Designing a minibinder for the PDZ domain of human TAMALIN

The target is the PDZ domain of human TAMALIN: VLTLEKEDNQTFGFEIQTYGLHHREEQRVEMVTFVCRVHESSPAQLAGLTPGDTIASVNGLNVEGIRHREIVDIIKASGNVLRLETLYGT

The starting design is a 77-residue minibinder: SEEEEEERIMRERERQVRRIVRRIVREELGEDPDYELEIEGRYDPEENLLIFNVRVRARGEEFELEFEFEPPFGSPQ

The predicted pose of the binder on its target:
């Protein structure tokens, strides 16, 4: 679990993208959100967030299958402290 | 220009798709340099989606993936 802390006048310093992935032969669909950028010297970098990390949960909420806008809203609602669980990174 | 920005966005997303596919192939097939990737990206104005169709060929087998990205294409946090 990564804990990011920021000030009122800054961002956490990361960017996210969400994609739908359809495995055609299996008819299996996934909705995945990942970190596409981490800003230098940001709260995100200091906490160990890495580009390419998949976001599994936000503040204890599993976000698998959650649409991009909803995840953004959840993060905005967190204020200055954000707890993330990630895959494929630290 | 808007056309140059759109091309830049498309190239950036394709690089991200290549990264993701490389991870998937590594998990499914191991890190084998013998696989081939075909990636075709397009924008669907009716659905407002960037769509990437990926065909992976390795060891005589083939599987296909489709990626769909909704705007905004990258949300700062």
């Amino acid at each position: 679990v990564l804990t990011l802390e920021k000030e009122d006048n800054q961002t956490f310093g990361f960017e996210i993208q969400t994609y739908g992935l359809h495995h055609r032969e299996e008819q299996r669909v996934e909705m995945v959100t990942f970190v596409c950028r981490v800003h230098e010297s940001s709260p995100a970098q200091l906490a160990g967030l890495t580009p390419g990390d998949t976001i599994a949960s936000v503040n204890g909420l599993n976000v698998e299958g959650i649409r991009h806008r909803e995840i953004v809203d959840i993060i905005k609602a967190s204020g200055n402290v954000l707890r993330l669980e990630t895959l494929y990174g630290t | 220009s808007e056309e140059e920005e759109e091309e830049r966005i498309m190239r950036e997303r394709e690089r991200q798709v290549r990264r993701i596919v490389r991870r998937i192939v590594r998990e499914e097939l191991g890190e084998d340099p013998d696989y081939e990737l075909e990636i075709e990206g397009r924008y669907d104005p009716e659905e407002n989606l960037l769509i990437f169709n990926v065909r992976v060929r390795a060891r005589g087998e083939e599987f296909e993936l489709e990626f769909e990205f909704e705007p905004p294409f990258g949300s700062p946090q």

All structures and binding changes described here are computed predictions, not laboratory measurements.

I hope you don't mind my asking, but does R19L reduce how well the binder holds onto the target?

Prediction: Yes, the modelled hold is reduced, and the starting design remains the current lead. R19, on the binder's helix, only grazes target G52, and leucine finds no lasting partner. Contacts shift elsewhere: binder E27 loses its hydrogen bond to target Y88, while binder R23 gains one to that residue's backbone. The contacts at position 19 itself do not explain the decline.

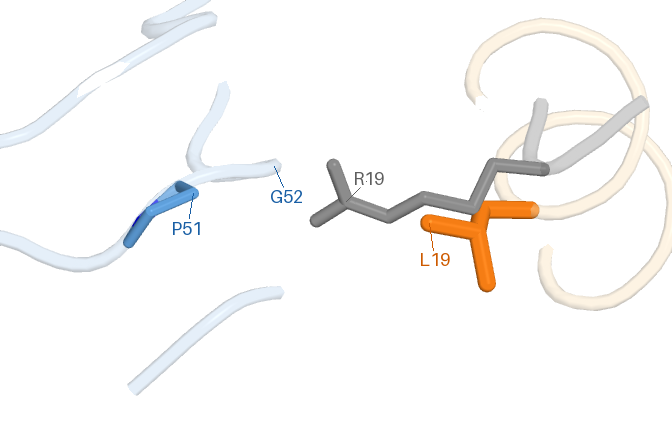
R19L near target P51 and G52, with the old side chain in gray, the new one in orange and target residues in blue. The close-ups each come from a single predicted structure, whose polar contacts are dashed; only those that persist from model to model count as bonds in the text.

I would like to ask, if you don't mind, whether Q16W is bad news for binding.

Prediction: No, it is very good news, with far better binding expected. On the binder's helix, glutamine rests against target F34 alone. Tryptophan keeps that contact and extends to target C36, P51 and G52, so its broad double ring probably suits this largely nonpolar patch. This variant becomes the current lead.

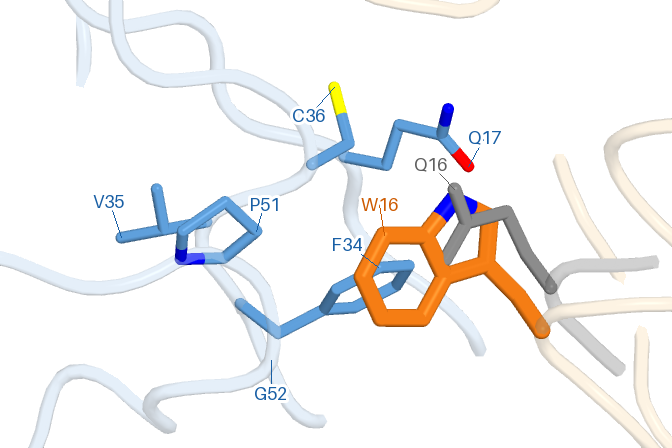
Q16W beside target Q17, F34, V35, C36, P51 and G52.

How do E70D, S75F and Q77Y together alter the way the binder recognises the target?

Prediction: Recognition worsens greatly, and the variant is dropped. In a binder loop, D70 trades a salt bridge with target R67 for a backbone hydrogen bond with target T18. In the binder's terminal strand, F75 loses serine's hydrogen bond and packing with target H68, although Y77 adds contacts with target T11, G13, I16 and V72. Extra contacts at one position do not guarantee a better design, and no single substitution can be blamed here.

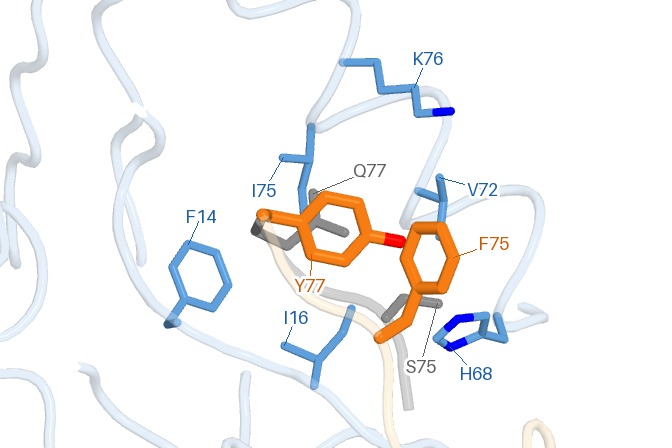
Q77Y and S75F with target F14, I16, H68, V72, I75 and K76.

Does E66F compromise recognition of the target?

Prediction: No, recognition is essentially unaffected, and the current lead stays. Binder position 66 lies in the third strand, which pairs with a target strand. Phenylalanine keeps the backbone hydrogen bond to target H22 and leans on that residue, but gives up the salt bridge to target R24. Binder E64 picks up a bridge to that arginine, which may compensate.

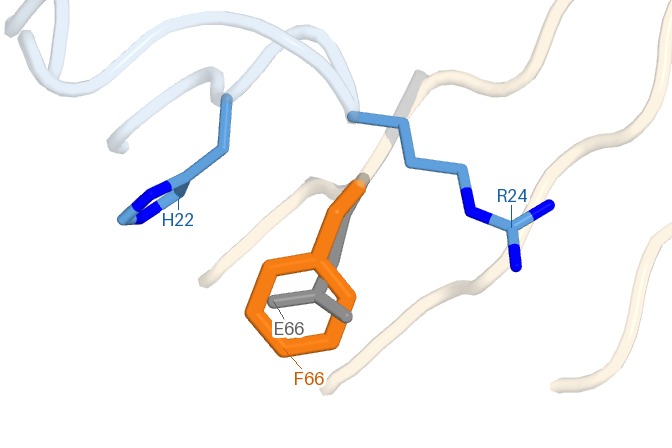
E66F next to target H22 and R24.

Could you kindly advise me whether W16L weakens or strengthens the binder's grip on the target?

Prediction: It greatly weakens the computed grip, so tryptophan is kept. Leucine still touches target F34 but no longer reaches C36, P51 or G52. Being hydrophobic is apparently not enough at this helix position.

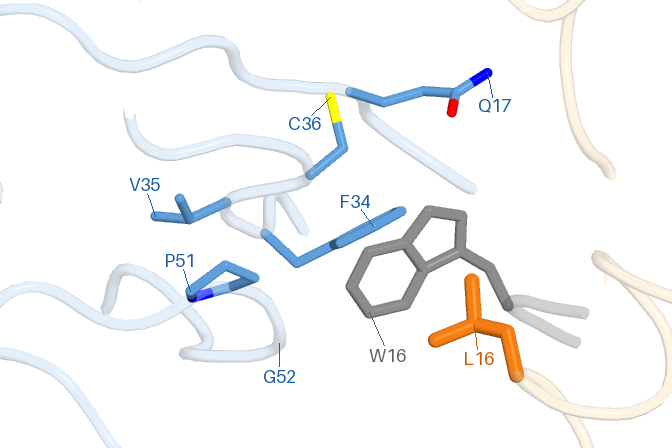
W16L beside target F34, C36, P51 and G52.

Claim: the E40R variant is predicted to bind better than the current lead. Agree or disagree?

Prediction: Disagree; it is about equal and is not adopted. Position 40 sits in the binder's first strand, where neither residue makes lasting contact with the target, which probably explains why reversing the charge matters so little.

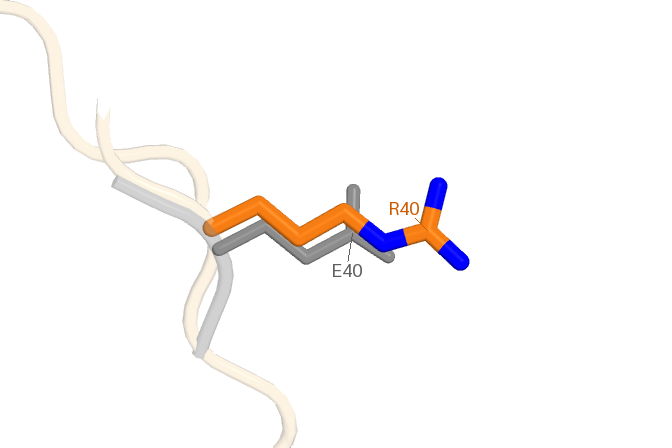
E40R, with no target residue close enough to be drawn.

May I ask whether W16V, F63Y and S75H together reduce the binder's hold on the target?

Prediction: Yes, the expected hold is greatly reduced, and none is kept. In the current lead, binder W16 covers the patch around target F34, binder F63 brushes target E25, and binder S75 hydrogen-bonds to target H68. The variant cannot be placed reliably on the target, so its contacts are unknown. Losing tryptophan is a plausible cause, but it is not tested alone here.

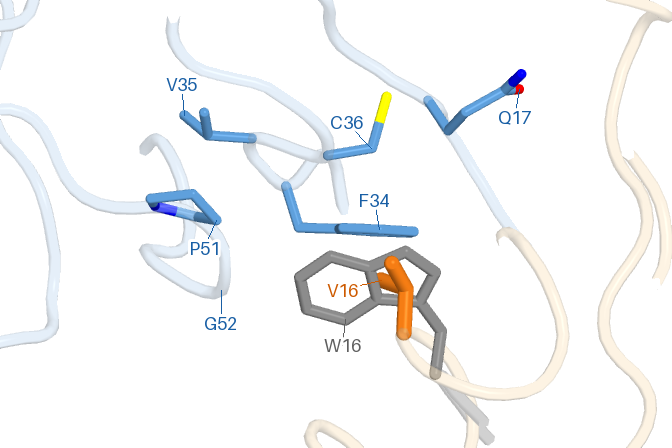
W16V with target F34, C36, P51 and G52.

If you don't mind the question, is E70L bad news for binding?

Prediction: No, it is neither good nor bad, and the current lead stands. The binder loop loses its salt bridge to target R67 and gains a backbone hydrogen bond to target T18, while binder P71 replaces P72 against target H68. The salt bridge therefore seems dispensable.

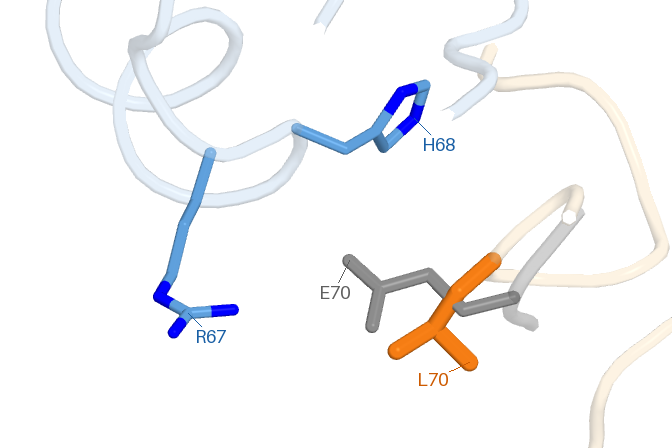
E70L near target R67 and H68.

How do W16E, F67L and Q77L together alter recognition of the target?

Prediction: Recognition becomes far worse, so the variant is set aside. Binder E16 retains only target F34 from tryptophan's patch. Binder L67 still lies against target Y19 and L21, and binder L77 keeps its backbone pairing while adding packing with target I16 and K76. The shrunken contact at position 16 is the likeliest cause, though the three effects are not separated.

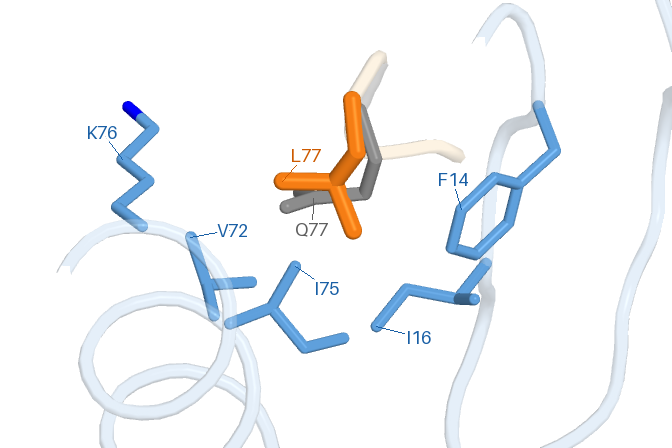
Q77L among target F14, I16, V72, I75 and K76.

Does W16F compromise recognition of the target?

Prediction: Yes, modelled recognition is severely compromised, and W16 stays. Phenylalanine touches target Y19, F34 and G52 but misses C36 and P51. Even another aromatic residue falls short, which suggests that the size and shape of tryptophan's fused rings matter.

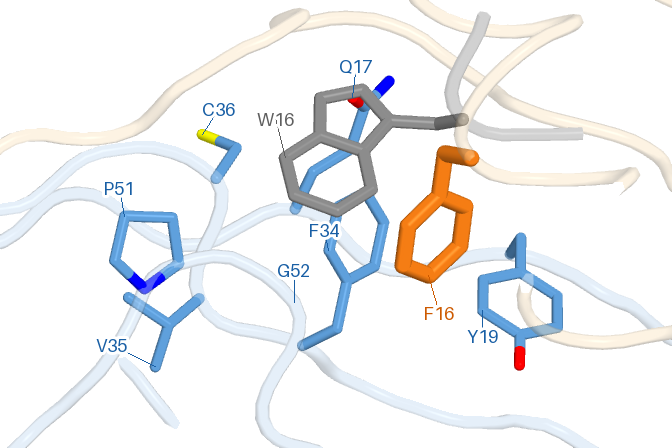
W16F beside target Y19, F34, C36, P51 and G52.

Could you kindly advise me whether R13K, E66L and E68M together weaken or strengthen the grip?

Prediction: They strengthen the computed grip, and this variant becomes the current lead. On the binder's helix, K13 preserves the hydrogen bond and packing with target Q17. Binder L66 and M68 keep their backbone bonds to target H22 and G20, respectively, and now also nestle against those residues. The salt bridge to target R24 passes from binder position 66 to E64. Nonpolar side chains may reinforce the strand pairing, but the credit belongs to all three substitutions jointly.

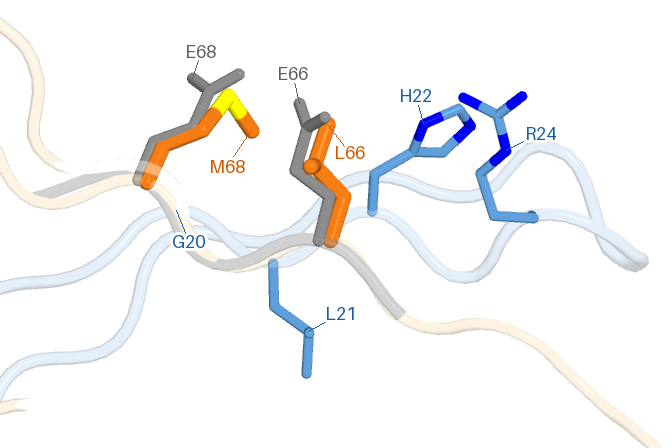
E68M and E66L along target G20, L21, H22 and R24.

Claim: the variant with I20M, L66E and S75I is predicted to bind better than the current lead. Agree or disagree?

Prediction: Disagree; it is expected to bind worse and is dropped. On the binder's helix, M20 adds target F34 to its contact with Y19. Binder E66 regains the salt bridge to target R24 but stops packing against H22. Binder I75 still touches target H68, yet loses the hydrogen bonds to it and to the backbone of target I16. These losses may outweigh the gains.

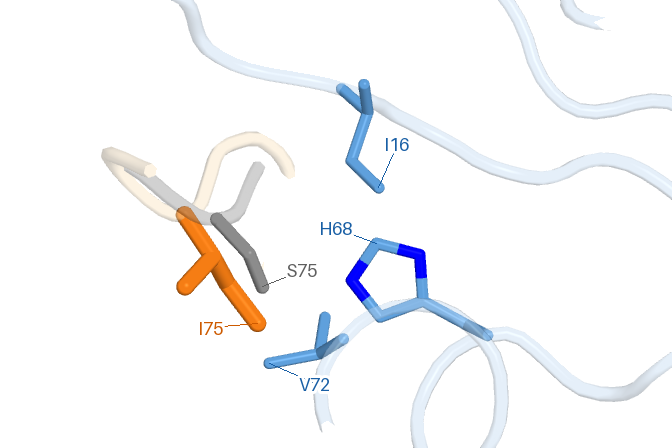
S75I with target I16, H68 and V72.

I hope you don't mind my asking, but does D32G reduce how well the binder holds on?

Prediction: No, the modelled hold is about the same, and the current lead is unchanged. This binder loop position has no stable contact with the target before or after. A few contacts lapse elsewhere, including binder E64's salt bridge to target R24, at no evident cost.

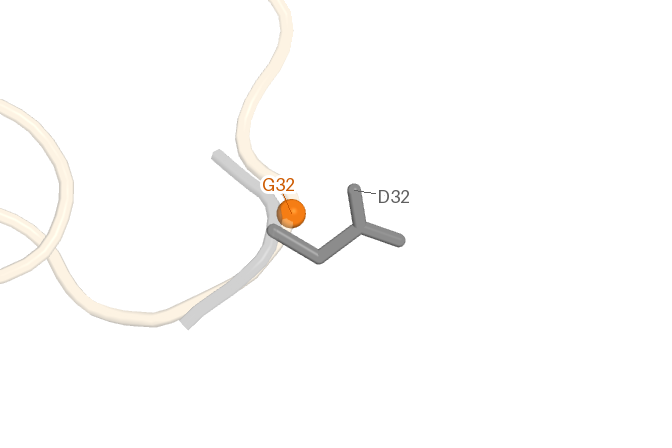
D32G, with no target residue near enough to show.

I would like to ask whether the combination of E46R, F67L and P71A is bad news for binding.

Prediction: Yes, it is bad news for expected binding and is not carried forward. Binder loop positions 46 and 71 have no lasting target partner in either form, and binder L67 touches target Y19 and L21 just as phenylalanine does. The smaller side chain may fit less snugly, or losing proline may loosen the loop, but the contacts do not settle the cause.

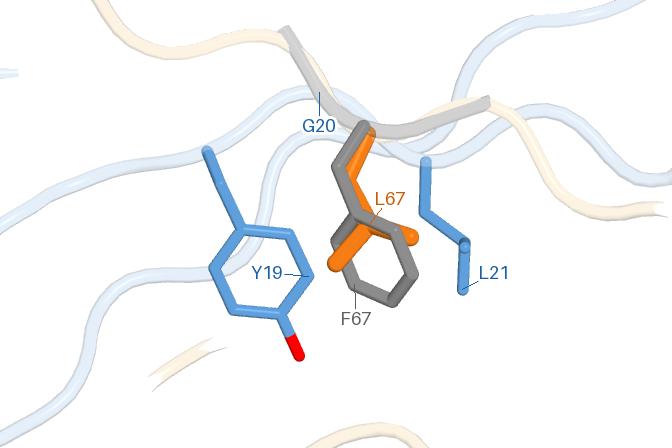
F67L against target Y19, G20 and L21.

How does W16M alter the way the binder recognises the target?

Prediction: Recognition worsens sharply, and the current lead is retained. Methionine touches target Q17 and F34 but leaves C36, P51 and G52, and binder K13 loses its hydrogen bond to target Q17. A flexible chain seems a poor replacement for a broad, rigid ring system.

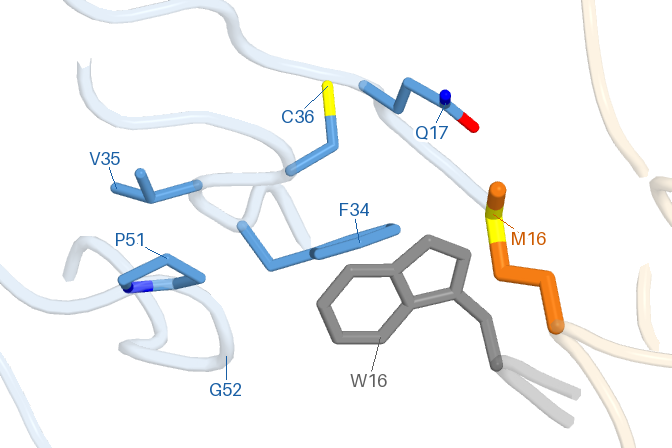
W16M beside target Q17, F34, C36, P51 and G52.

Does W16E alone compromise recognition of the target?

Prediction: Yes, computed recognition is heavily compromised, so the substitution is rejected. Glutamate touches only target F34 and brings a charge to a mostly nonpolar surface. Binder R19 also loses its hydrogen bond to the backbone of target P51. This supports the suspicion that W16E harms the earlier triple variant.

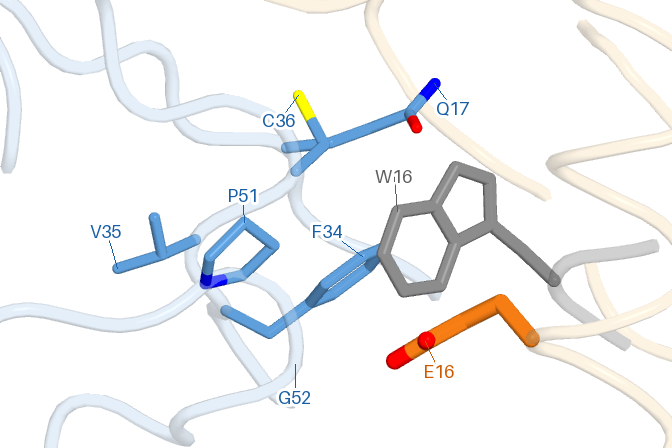
W16E near target F34, C36, P51 and G52.

Could you kindly tell me whether W16I, L66V and M68E together weaken or strengthen the grip?

Prediction: They greatly weaken the modelled grip, and none is adopted. Binder I16 reaches only target F34. Binder V66 shifts its packing from target H22 to R24, and binder E68 no longer rests on target G20, though both keep their backbone bonds. The result fits the other replacements of tryptophan, but the strand substitutions may contribute.

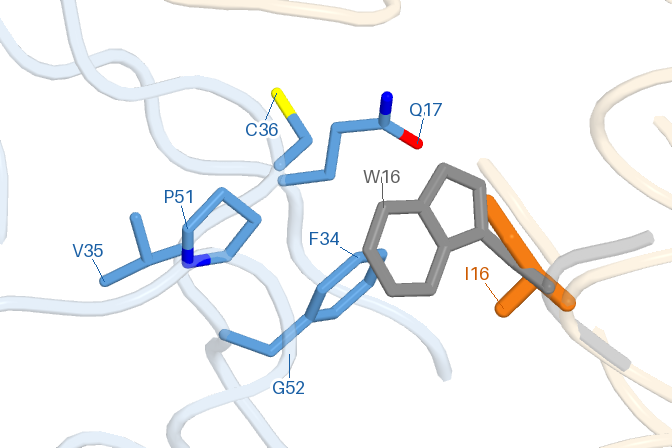
W16I with target F34, C36, P51 and G52.

Claim: the variant with K13R, W16I and L66E is predicted to bind better than the current lead. Agree or disagree?

Prediction: Disagree; it is expected to bind far worse and is discarded. Binder R13 and E66 are the starting residues, with their familiar hydrogen bond to target Q17 and salt bridge to target R24. Binder I16 again touches only target F34. Lost coverage of that patch probably dominates, although the two reversions may also undo part of an earlier gain.

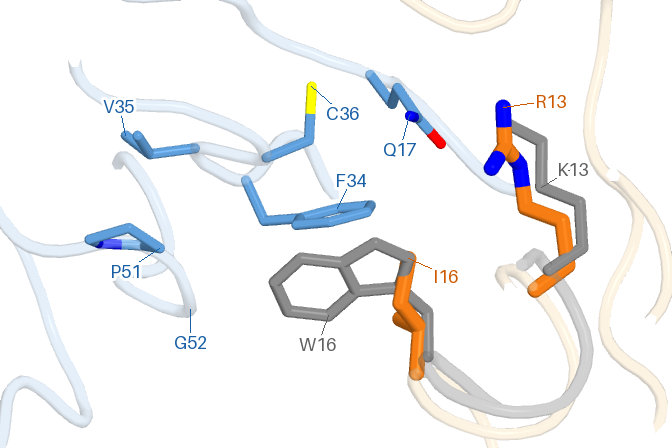
W16I and K13R with target Q17, F34, C36, P51 and G52.

May I ask whether E70M, P72S and P76H together reduce the binder's hold on the target?

Prediction: No, the computed hold becomes firmer, and this variant becomes the current lead. In the binder loop, M70 gives up the salt bridge to target R67 and settles against target H68, a contact that binder position 72 loses on becoming serine. In the terminal strand, binder H76 keeps its packing with target E15 and adds a hydrogen bond that proline cannot donate. Elsewhere, binder E12 gains a hydrogen bond to target Q17, and binder F69 reaches target F34. Any of these changes could help, and no variant separates them.

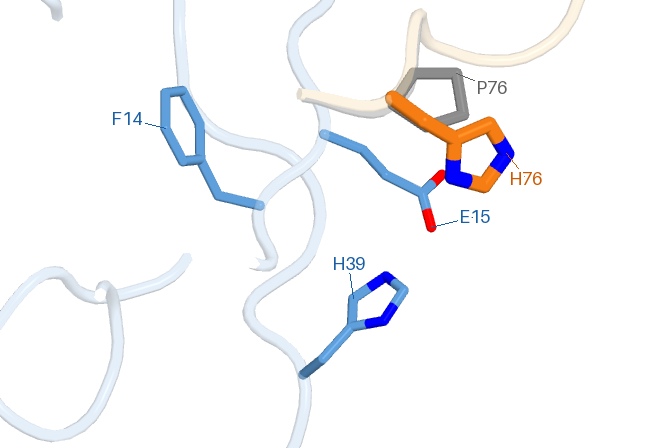
P76H beside target F14, E15 and H39.

This last variant is the best design overall. It carries R13K, Q16W, E66L, E68M, E70M, P72S and P76H, has a confidently modelled interface, and is predicted to bind far better than the starting design.

Its sequence is: SEEEEEERIMREKERWVRRIVRRIVREELGEDPDYELEIEGRYDPEENLLIFNVRVRARGEEFELLFMFMPSFGSHQ

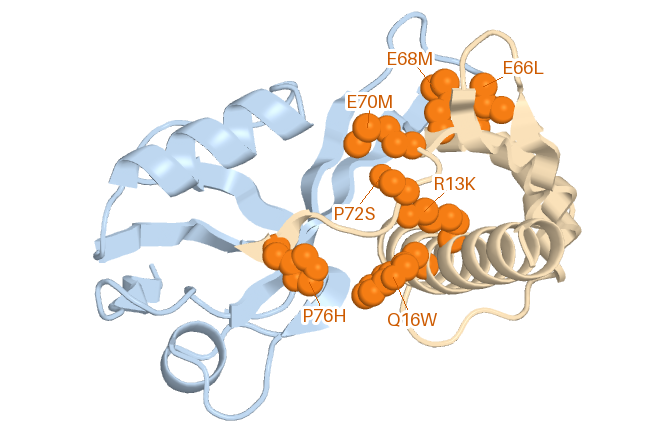
The whole final complex, with the target in pale blue, the binder in pale orange and the side chains that differ from the start as orange spheres.

Above all, the predictions favor tryptophan at binder position 16, spanning target F34, C36, P51 and G52. Glutamine, leucine, phenylalanine, methionine and glutamate each fare far worse there, as do combinations containing valine or isoleucine. Along the same helix, the best design sets K13 against target Q17, I20 against target Y19, and R23 and E27 against target Y88.

The predictions also favor a binder strand at positions 64 to 69 running along target Y19 to R24, with E64 facing the target arginine and nonpolar side chains at 65 to 69. Binder L66 and M68 are supported only as part of a group, and the same is true of nonpolar M70 against target H68 and hydrogen-bonding H76 against target E15.

At the binder's end, the favored pattern keeps small, polar S75 bonded to target I16 and H68, and Q77 paired through its backbone with target F12 to F14. Besides replacing W16, the changes to avoid are R19L and, less certainly because they appear only in combinations, bulky residues at 75, leucine at 67, and tyrosine or leucine at 77. Single substitutions away from the interface, at binder positions 32 and 40, make little predicted difference, as do those that remove the salt bridges at 66 and 70.